Biochemist: Our target is a putative thioredoxin from Arabidopsis, perhaps one domain of the full protein, and the binder is a nanobody. Here are the two chains, each numbered straight along the sequence rather than by an antibody scheme.
Target: MFPVMVMFTARWCGPCRDMIPILNKMDSEYKNEFKFYTVNFDTEIRFTERFDISYLPTTLVFKGGEQMAKVTGADPKKLRELVKKYI
Starting nanobody: EVQLQASGGGLVQAGGSLRLSCAASRSLSSLAEMGWYRQAPGKQRELVASITSGGNTDYPDSVKGRFAISRDNAENTVYLQMNSLKPEDTAVYYCNTFDRSYRGFWGQGTQVTVSS

The two are predicted to dock like this:
Amino acid sequence: MFPVMVMFTARWCGPCRDMIPILNKMDSEYKNEFKFYTVNFDTEIRFTERFDISYLPTTLVFKGGEQMAKVTGADPKKLRELVKKYI
Amino acid sequence: EVQLQASGGGLVQAGGSLRLSCAASRSLSSLAEMGWYRQAPGKQRELVASITSGGNTDYPDSVKGRFAISRDNAENTVYLQMNSLKPEDTAVYYCNTFDRSYRGFWGQGTQVTVSS
């Protein structure tokens, strides 16, 4: 089971848009080792409520179905550290 | 910190109209986005309408054409005009905003009940 990174985003969120190409690059770089997803805050509110998302972007890391980390804000360096930590 | 006060809910017959208000404790120009959500008993909260600081609006298909979001910068208030109401629109309606640092805030809900 691959570790997973989920970033909560919105179309009107500039920092979120800035992170999309970074996530796409990590997705390519870690293909078959790590999975990366985005969740739209506006349309997927059930996940936003379930995981207590109160800031955009917010990124969660899961491994084996367990939440391992939560990062608030656009922090590419921290996200790369977490990928390396949980591979 | 942003405080939001939602009001304007009530009991209305199907086919009727209501206008909800969401007053913000800060200038609307200091906010990136405002939105309305609703939650019916036993259901998950869902987006009903949103408006960005630039004036762009968004609606789900279930309310498109019946609901309209607007804002009054002088009153620091966002409105939700709800027309052609159906019993399925019965819910607690909440307003939400994000400030320019993209931190989110929620108001308390206002009950809308549509009788058949």
């Amino acid at each position: 089971m691959f570790p997973v990174m989920v970033m909560f985003t919105a179309r009107w969120c500039g920092p979120c848009r800035d992170m999309i190409p970074i996530l796409n690059k990590m997705d390519s770089e870690y293909k078959n080792e790590f999975k990366f997803y985005t969740v739209n805050f506006d349309t997927e509110i059930r996940f936003t409520e379930r995981f207590d998302i109160s800031y955009l972007p917010t990124t969660l890391v899961f491994k084996g179905g367990e939440q391992m980390a939560k990062v608030t804000g656009a922090d590419p360096k921290k996200l790369r550290e977490l990928v390396k930590k949980y591979i | 910190e942003v405080q939001l006060q939602a009001s304007g809910g009530g009991l209305v017959q199907a086919g009727g109209s209501l206008r909800l208000s969401c007053a913000a404790s800060r200038s609307l120009s200091s906010l990136a986005e405002m939105g309305w959500y609703r939650q019916a008993p036993g259901k998950q909260r869902e987006l009903v309408a949103s408006i960005t600081s630039g004036g762009n609006t968004d609606y789900p298909d279930s309310v498109k054409g019946r609901f309209a979001i607007s804002r009054d910068n002088a009153e620091n208030t966002v409105y939700l005009q709800m027309n052609s109401l159906k019993p399925e629109d019965t819910a607690v309606y909440y307003c939400n905003t994000f400030d320019r640092s993209y931190r989110g805030f929620w108001g308390q809900g206002t009950q809308v009940t549509v009788s058949s």
How does the starting design sit?

Structural biologist: It covers the edge of the target that holds W12 and C13, part of the WCGPC motif that thioredoxins use for redox chemistry. CDR3 does much of the work. F98 rests against target W12, F41 and L56, while Y102 touches W12, C13, P15 and L56 and makes a backbone-to-backbone hydrogen bond with L56. R103 lies against Y55, and the backbone of G104 pairs with that of S54. From CDR1, E33 reaches W12. The framework helps too: Y37 hydrogen-bonds to D42, L47 touches D42, Q44 meets R46, W106 meets I45, and R45 contacts I45 and forms a salt bridge with E49.

Biochemist: And how far can we trust what follows?

Structural biologist: All of it, structures and outcomes alike, is computed: a prediction model's view of the interface settles each verdict, and no assay has been done. Whether any of these designs really binds is unknown.

Biochemist: Start with CDR3, then. What does Y102L do, trading the tyrosine among W12, C13, P15 and L56 for a leucine?

Structural biologist: It is predicted to bind far worse, so the starting design remains the working design. The model gives no trustworthy placement for this candidate, so there are no new contacts to compare. Leucine is greasy but has neither the aromatic ring nor the hydroxyl, and losing one or both probably hurts here.

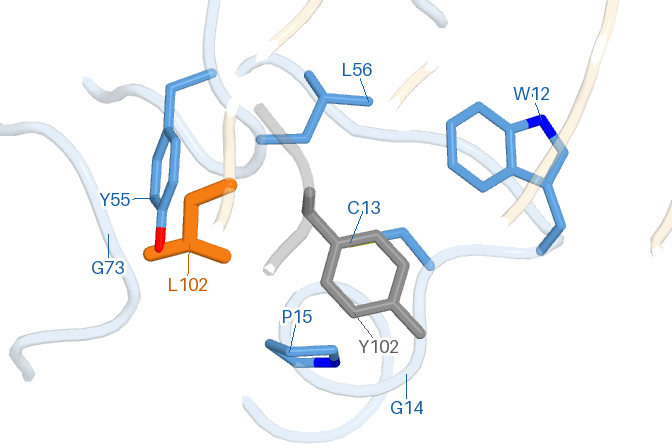
Close-up of Y102L laid onto the earlier design's pose, with the old side chain in gray, the new one in orange and target residues including W12, C13, P15 and L56 in blue. Each close-up shows one of several predicted models, with close polar atoms joined by dashes; the description keeps to bonds found in a majority of the models.

Biochemist: One position along is R103, resting on target Y55. What about R103H?

Structural biologist: Predicted affinity is about the same, and the change is not kept. Histidine still lies against Y55, and it adds contact with S54 and a hydrogen bond to Y55. Those extra contacts bring no predicted gain, and the contact list doesn't say why.

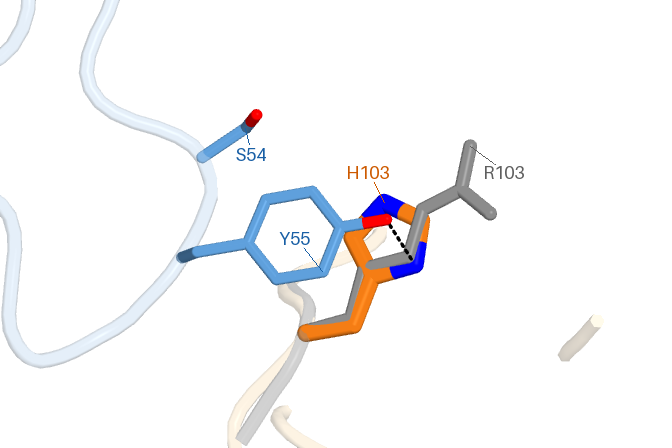
Close-up of R103H with target residues S54 and Y55.

Biochemist: G104 has no side chain, only its backbone pairing with S54. What happens with G104L?

Structural biologist: This candidate is a better predicted binder, and it becomes the working design. The backbone hydrogen bond with S54 stays, and the new leucine side chain reaches F41 and S54 as well. The likely reason is simple: a greasy side chain now covers target surface, including an aromatic residue, that glycine left untouched.

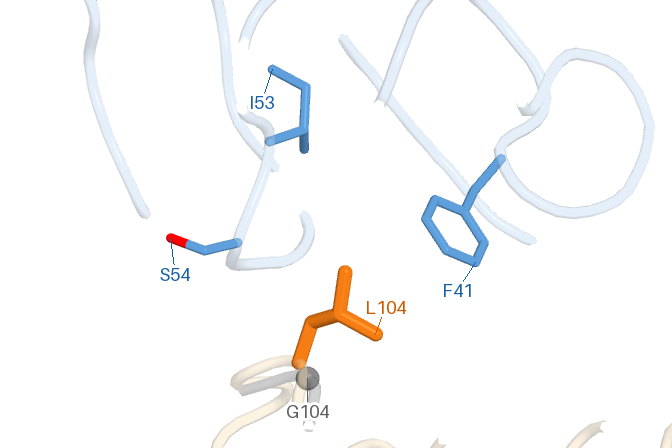
Close-up of G104L with target residues F41, I53 and S54.

Biochemist: With L104 in place, turn to F98, which sits against W12, F41 and L56. How does F98M fare?

Structural biologist: It scores below the working design, so F98 stays. Methionine keeps W12 and L56 but loses F41. The surroundings shift too: W106 picks up F41, while Y37 loses I45 and Y102 loses W12. Methionine is hydrophobic but flexible and not aromatic, which may make it a weaker partner for this cluster of W12, F41 and L56.

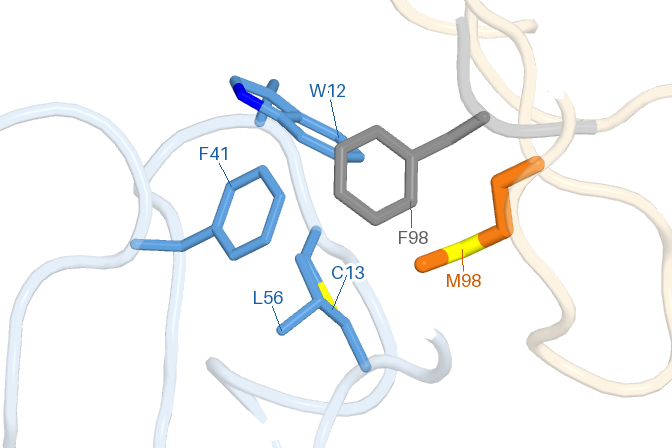
Close-up of F98M with target residues W12, C13, F41 and L56.

Biochemist: Back at Y102, a subtler swap: Y102F keeps the ring and removes only the hydroxyl. Does that matter?

Structural biologist: The change is predicted to weaken binding, and the tyrosine is retained. Yet phenylalanine touches the same four target residues, W12, C13, P15 and L56, and keeps the backbone hydrogen bond with L56. The contacts therefore don't explain the drop. The missing hydroxyl is the only chemical difference, so it presumably contributes something the list doesn't capture.

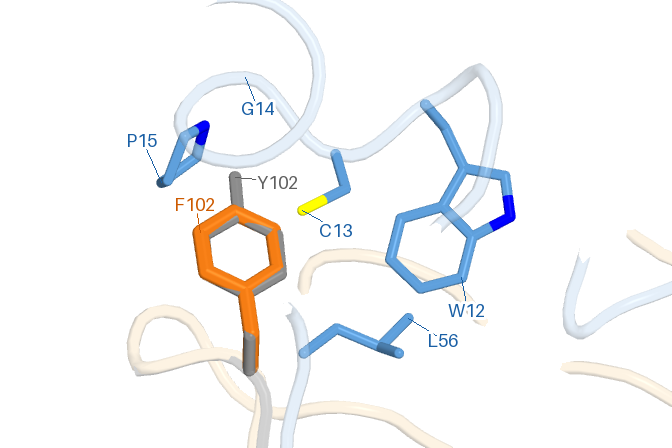
Close-up of Y102F with target residues W12, C13, G14, P15 and L56.

Biochemist: In CDR1, E33 lies against W12, and in the working design its negative charge is also near target D42. What does E33V do?

Structural biologist: Predicted affinity is much higher, and V33 goes into the working design. Valine keeps the contact with W12, but the like charge beside D42 is gone. A plausible reading is that a neutral, greasy side chain suits the face of a tryptophan better than an acid held close to another acid.

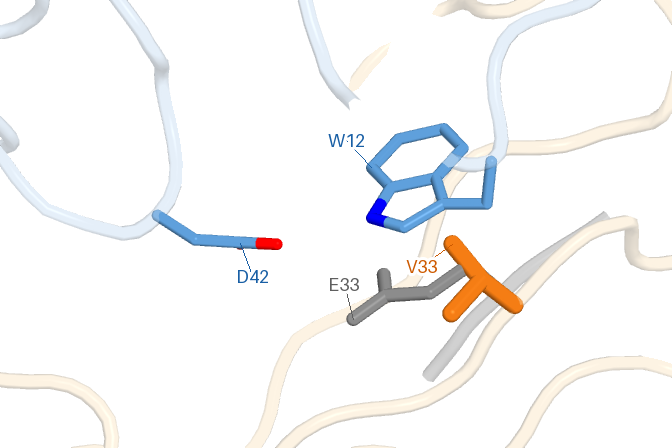
Close-up of E33V with target residues W12 and D42.

Biochemist: S101, in CDR3, only grazes target Y55 and L56. Could a larger side chain, S101L, do more there?

Structural biologist: The prediction says no: this candidate is expected to bind worse, and S101 stays. The leucine makes no firm new contact; it is only loosely near Y55, and even the slight approach to L56 is lost. Perhaps a bulky hydrophobic group has little to gain where it finds no target surface to cover.

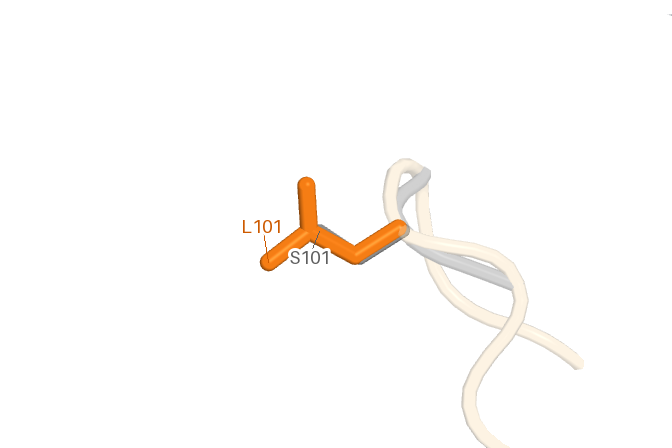
Close-up of S101L, where no target residue is close enough to be drawn.

Biochemist: V33 now sits on W12. Does one more carbon, V33I, change anything?

Structural biologist: Hardly: the two designs are predicted to bind about equally well, and V33 is kept. Isoleucine makes the same contact with W12. Elsewhere, the binder's D58 comes near target D42, placing two negative charges close together. The extra bulk seems to win no additional target surface, which fits the flat result.

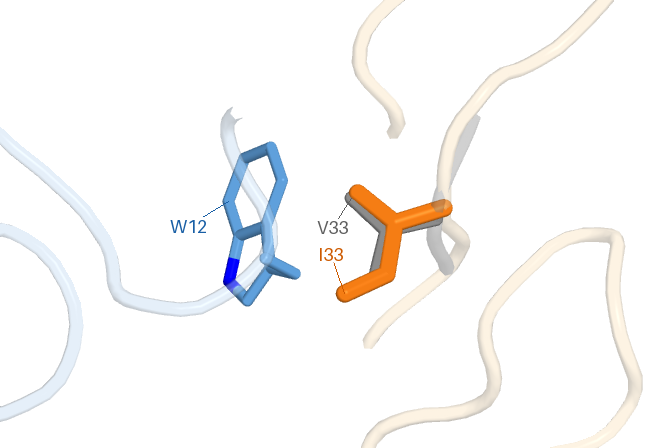
Close-up of V33I with target residue W12.

Biochemist: Its neighbour A32 has no steady contact with the target. How about A32V?

Structural biologist: That is predicted to strengthen binding, and V32 joins L104 and V33 in the working design. The larger side chain now reaches W12, which alanine did not. The added hydrophobic contact with the tryptophan is the likeliest source of the gain.

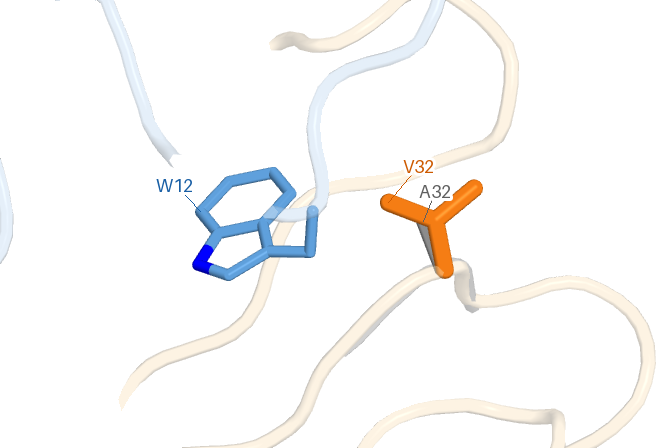
Close-up of A32V with target residue W12.

Biochemist: Y102 again, this time with a branched aliphatic side chain. What does Y102I give?

Structural biologist: A much poorer predicted binder, so Y102 remains. Isoleucine still touches W12, P15 and L56 and keeps the backbone hydrogen bond with L56, but it loses C13. Further away, L47 lets go of D42 and T52, in CDR2, lets go of W12. As with leucine, the replacement is hydrophobic but lacks the ring and the hydroxyl, and that probably leaves this pocket poorly filled.

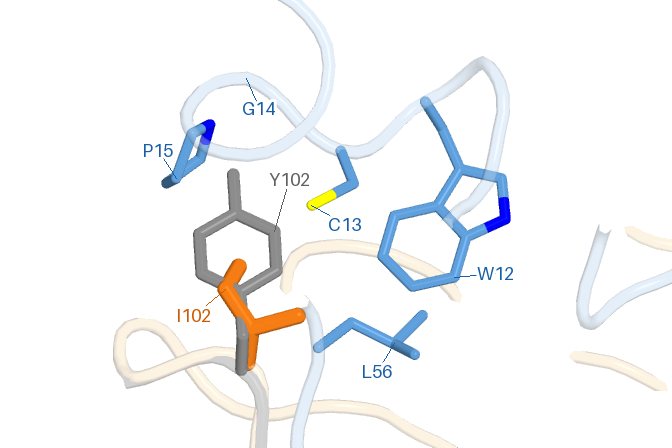
Close-up of Y102I with target residues W12, C13, G14, P15 and L56.

Biochemist: And R103K, which keeps the positive charge beside Y55?

Structural biologist: There is no real difference in predicted binding, and R103 is kept. Lysine lies against Y55 just as arginine does. With similar charge and the same contact, an even result is unsurprising.

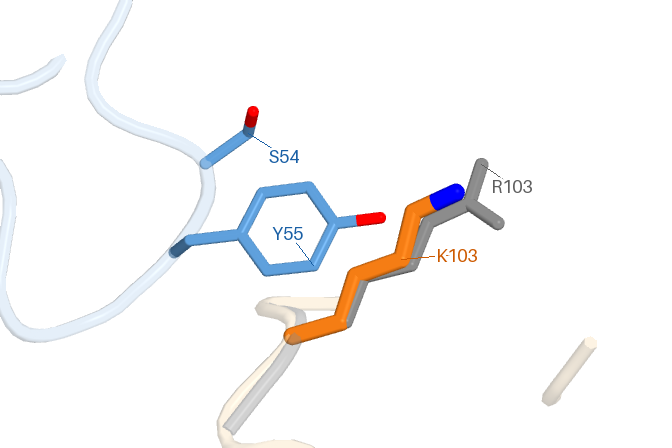
Close-up of R103K with target residues S54 and Y55.

Biochemist: F98Y keeps an aromatic ring at F98 but adds a hydroxyl. Is that tolerated?

Structural biologist: Not according to the model: predicted binding falls sharply, and F98 stays. Tyrosine holds on to W12 and L56 but loses F41, and the salt bridge between the binder's R45 and target E49 disappears as well. The added polar group may sit badly in a greasy spot, though the lost salt bridge could account for part of the fall.

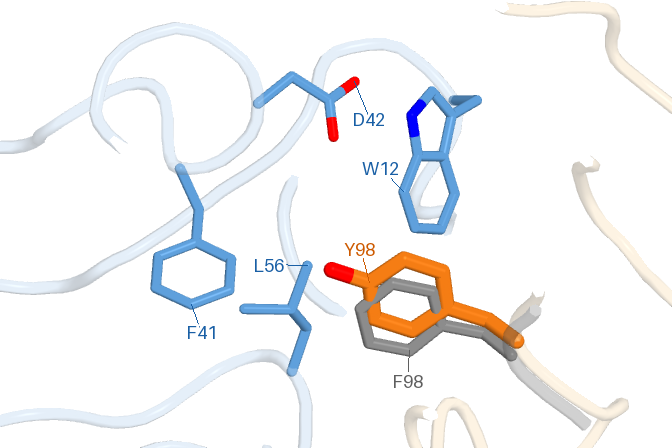
Close-up of F98Y with target residues W12, F41, D42 and L56.

Biochemist: Then take the opposite route with F98L, which is purely hydrophobic but has no ring.

Structural biologist: It scores far below the working design, which is unchanged. The model can't settle on a reliable placement, so there are no contacts to compare with those F98 makes to W12, F41 and L56. Leucine's smaller, non-aromatic side chain may simply fill the space less well.

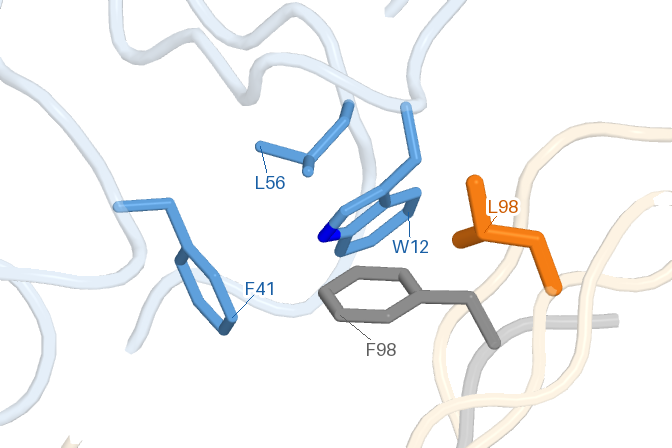
Close-up of F98L with target residues W12, F41 and L56.

Biochemist: What about S29L, in CDR1, where the serine has no steady contact with the target?

Structural biologist: Predicted affinity barely moves, and S29 is kept. Leucine finds no steady target contact either. A side chain that doesn't meet the target has little obvious way to help, so the neutral result makes sense.

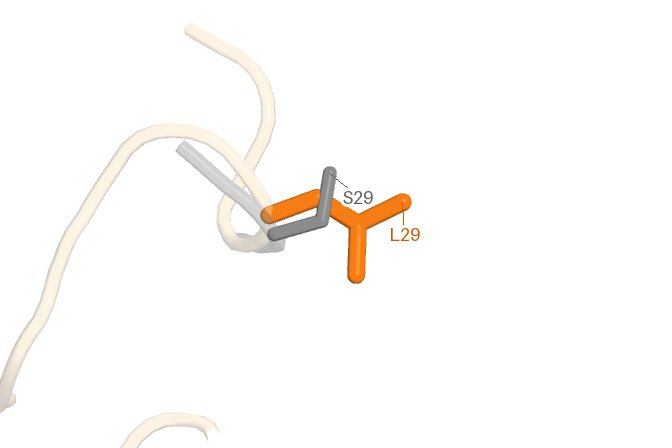
Close-up of S29L, where no target residue is close enough to be drawn.

Biochemist: F98R puts a long, charged side chain where the phenylalanine meets W12, F41 and L56. How does that go?

Structural biologist: The candidate is predicted to bind far worse, and F98 is retained. Again the model offers no dependable placement, so the new contacts can't be read. A positive charge is probably a poor replacement for an aromatic ring among three hydrophobic residues.

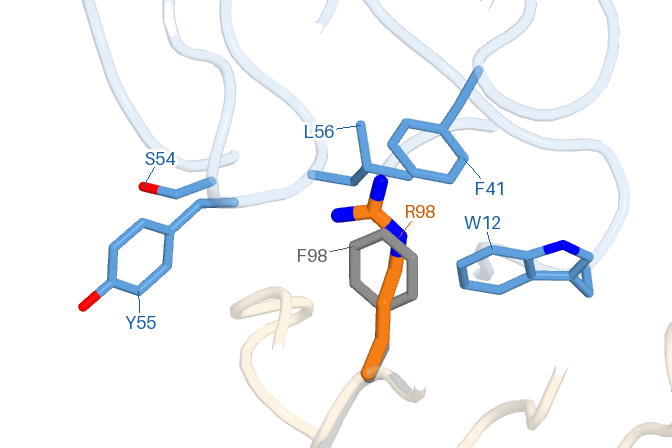
Close-up of F98R laid onto the earlier design's pose, with target residues W12, F41, S54, Y55 and L56.

Biochemist: And V33P, at the CDR1 position that rests on W12?

Structural biologist: It is a far poorer predicted binder, so V33 stays. Proline still touches W12, but other contacts vanish: the hydrogen bond from Y37 to D42, L47 against D42, and T52 against W12. Proline is unusually rigid, so it may disturb the loop and, through it, the way the nanobody sits.

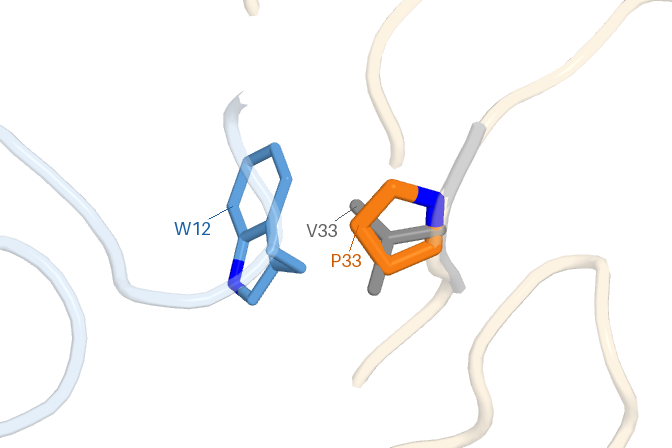
Close-up of V33P with target residue W12.

Biochemist: So where does the working design end up?

Structural biologist: The best design carries three changes from the start: A32V, E33V and G104L. Together they are predicted to bind far better than the starting nanobody, and each was also favored when added on its own.
Final nanobody: EVQLQASGGGLVQAGGSLRLSCAASRSLSSLVVMGWYRQAPGKQRELVASITSGGNTDYPDSVKGRFAISRDNAENTVYLQMNSLKPEDTAVYYCNTFDRSYRLFWGQGTQVTVSS

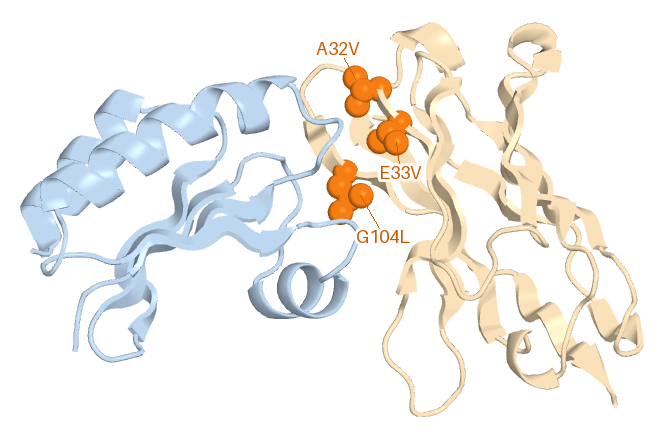
The whole final complex, with the target in pale blue, the binder in pale orange and the side chains that differ from the start shown as orange spheres.

Biochemist: What, then, does this target want from a binder?

Structural biologist: The predictions favor a hydrophobic surface built around target W12, F41 and L56. At position 98 they favor phenylalanine: methionine, tyrosine, leucine and arginine all score lower, so neither greasiness nor a ring is enough alone. At 102 they favor tyrosine, with phenylalanine less damaging than leucine or isoleucine, which suggests that ring and hydroxyl both count.

In CDR1, small hydrophobic side chains at 32 and 33 suit W12. Valine and isoleucine are equivalent at 33, but glutamate and proline are poor choices. At 104, leucine adds contact with F41 while the backbone keeps its bond to S54.

Biochemist: And what is flexible, or best avoided?

Structural biologist: Position 103 accepts arginine, lysine or histidine against Y55, and S29L changes little. Avoid adding bulk that finds no target surface, as S101L shows. Be wary of negative charge near D42, though E33V removed a charge and added a greasy side chain at once, so the two effects can't be separated. The framework contacts, including Y37 with D42 and R45 with E49, were never changed directly. They look worth keeping, but that remains an inference.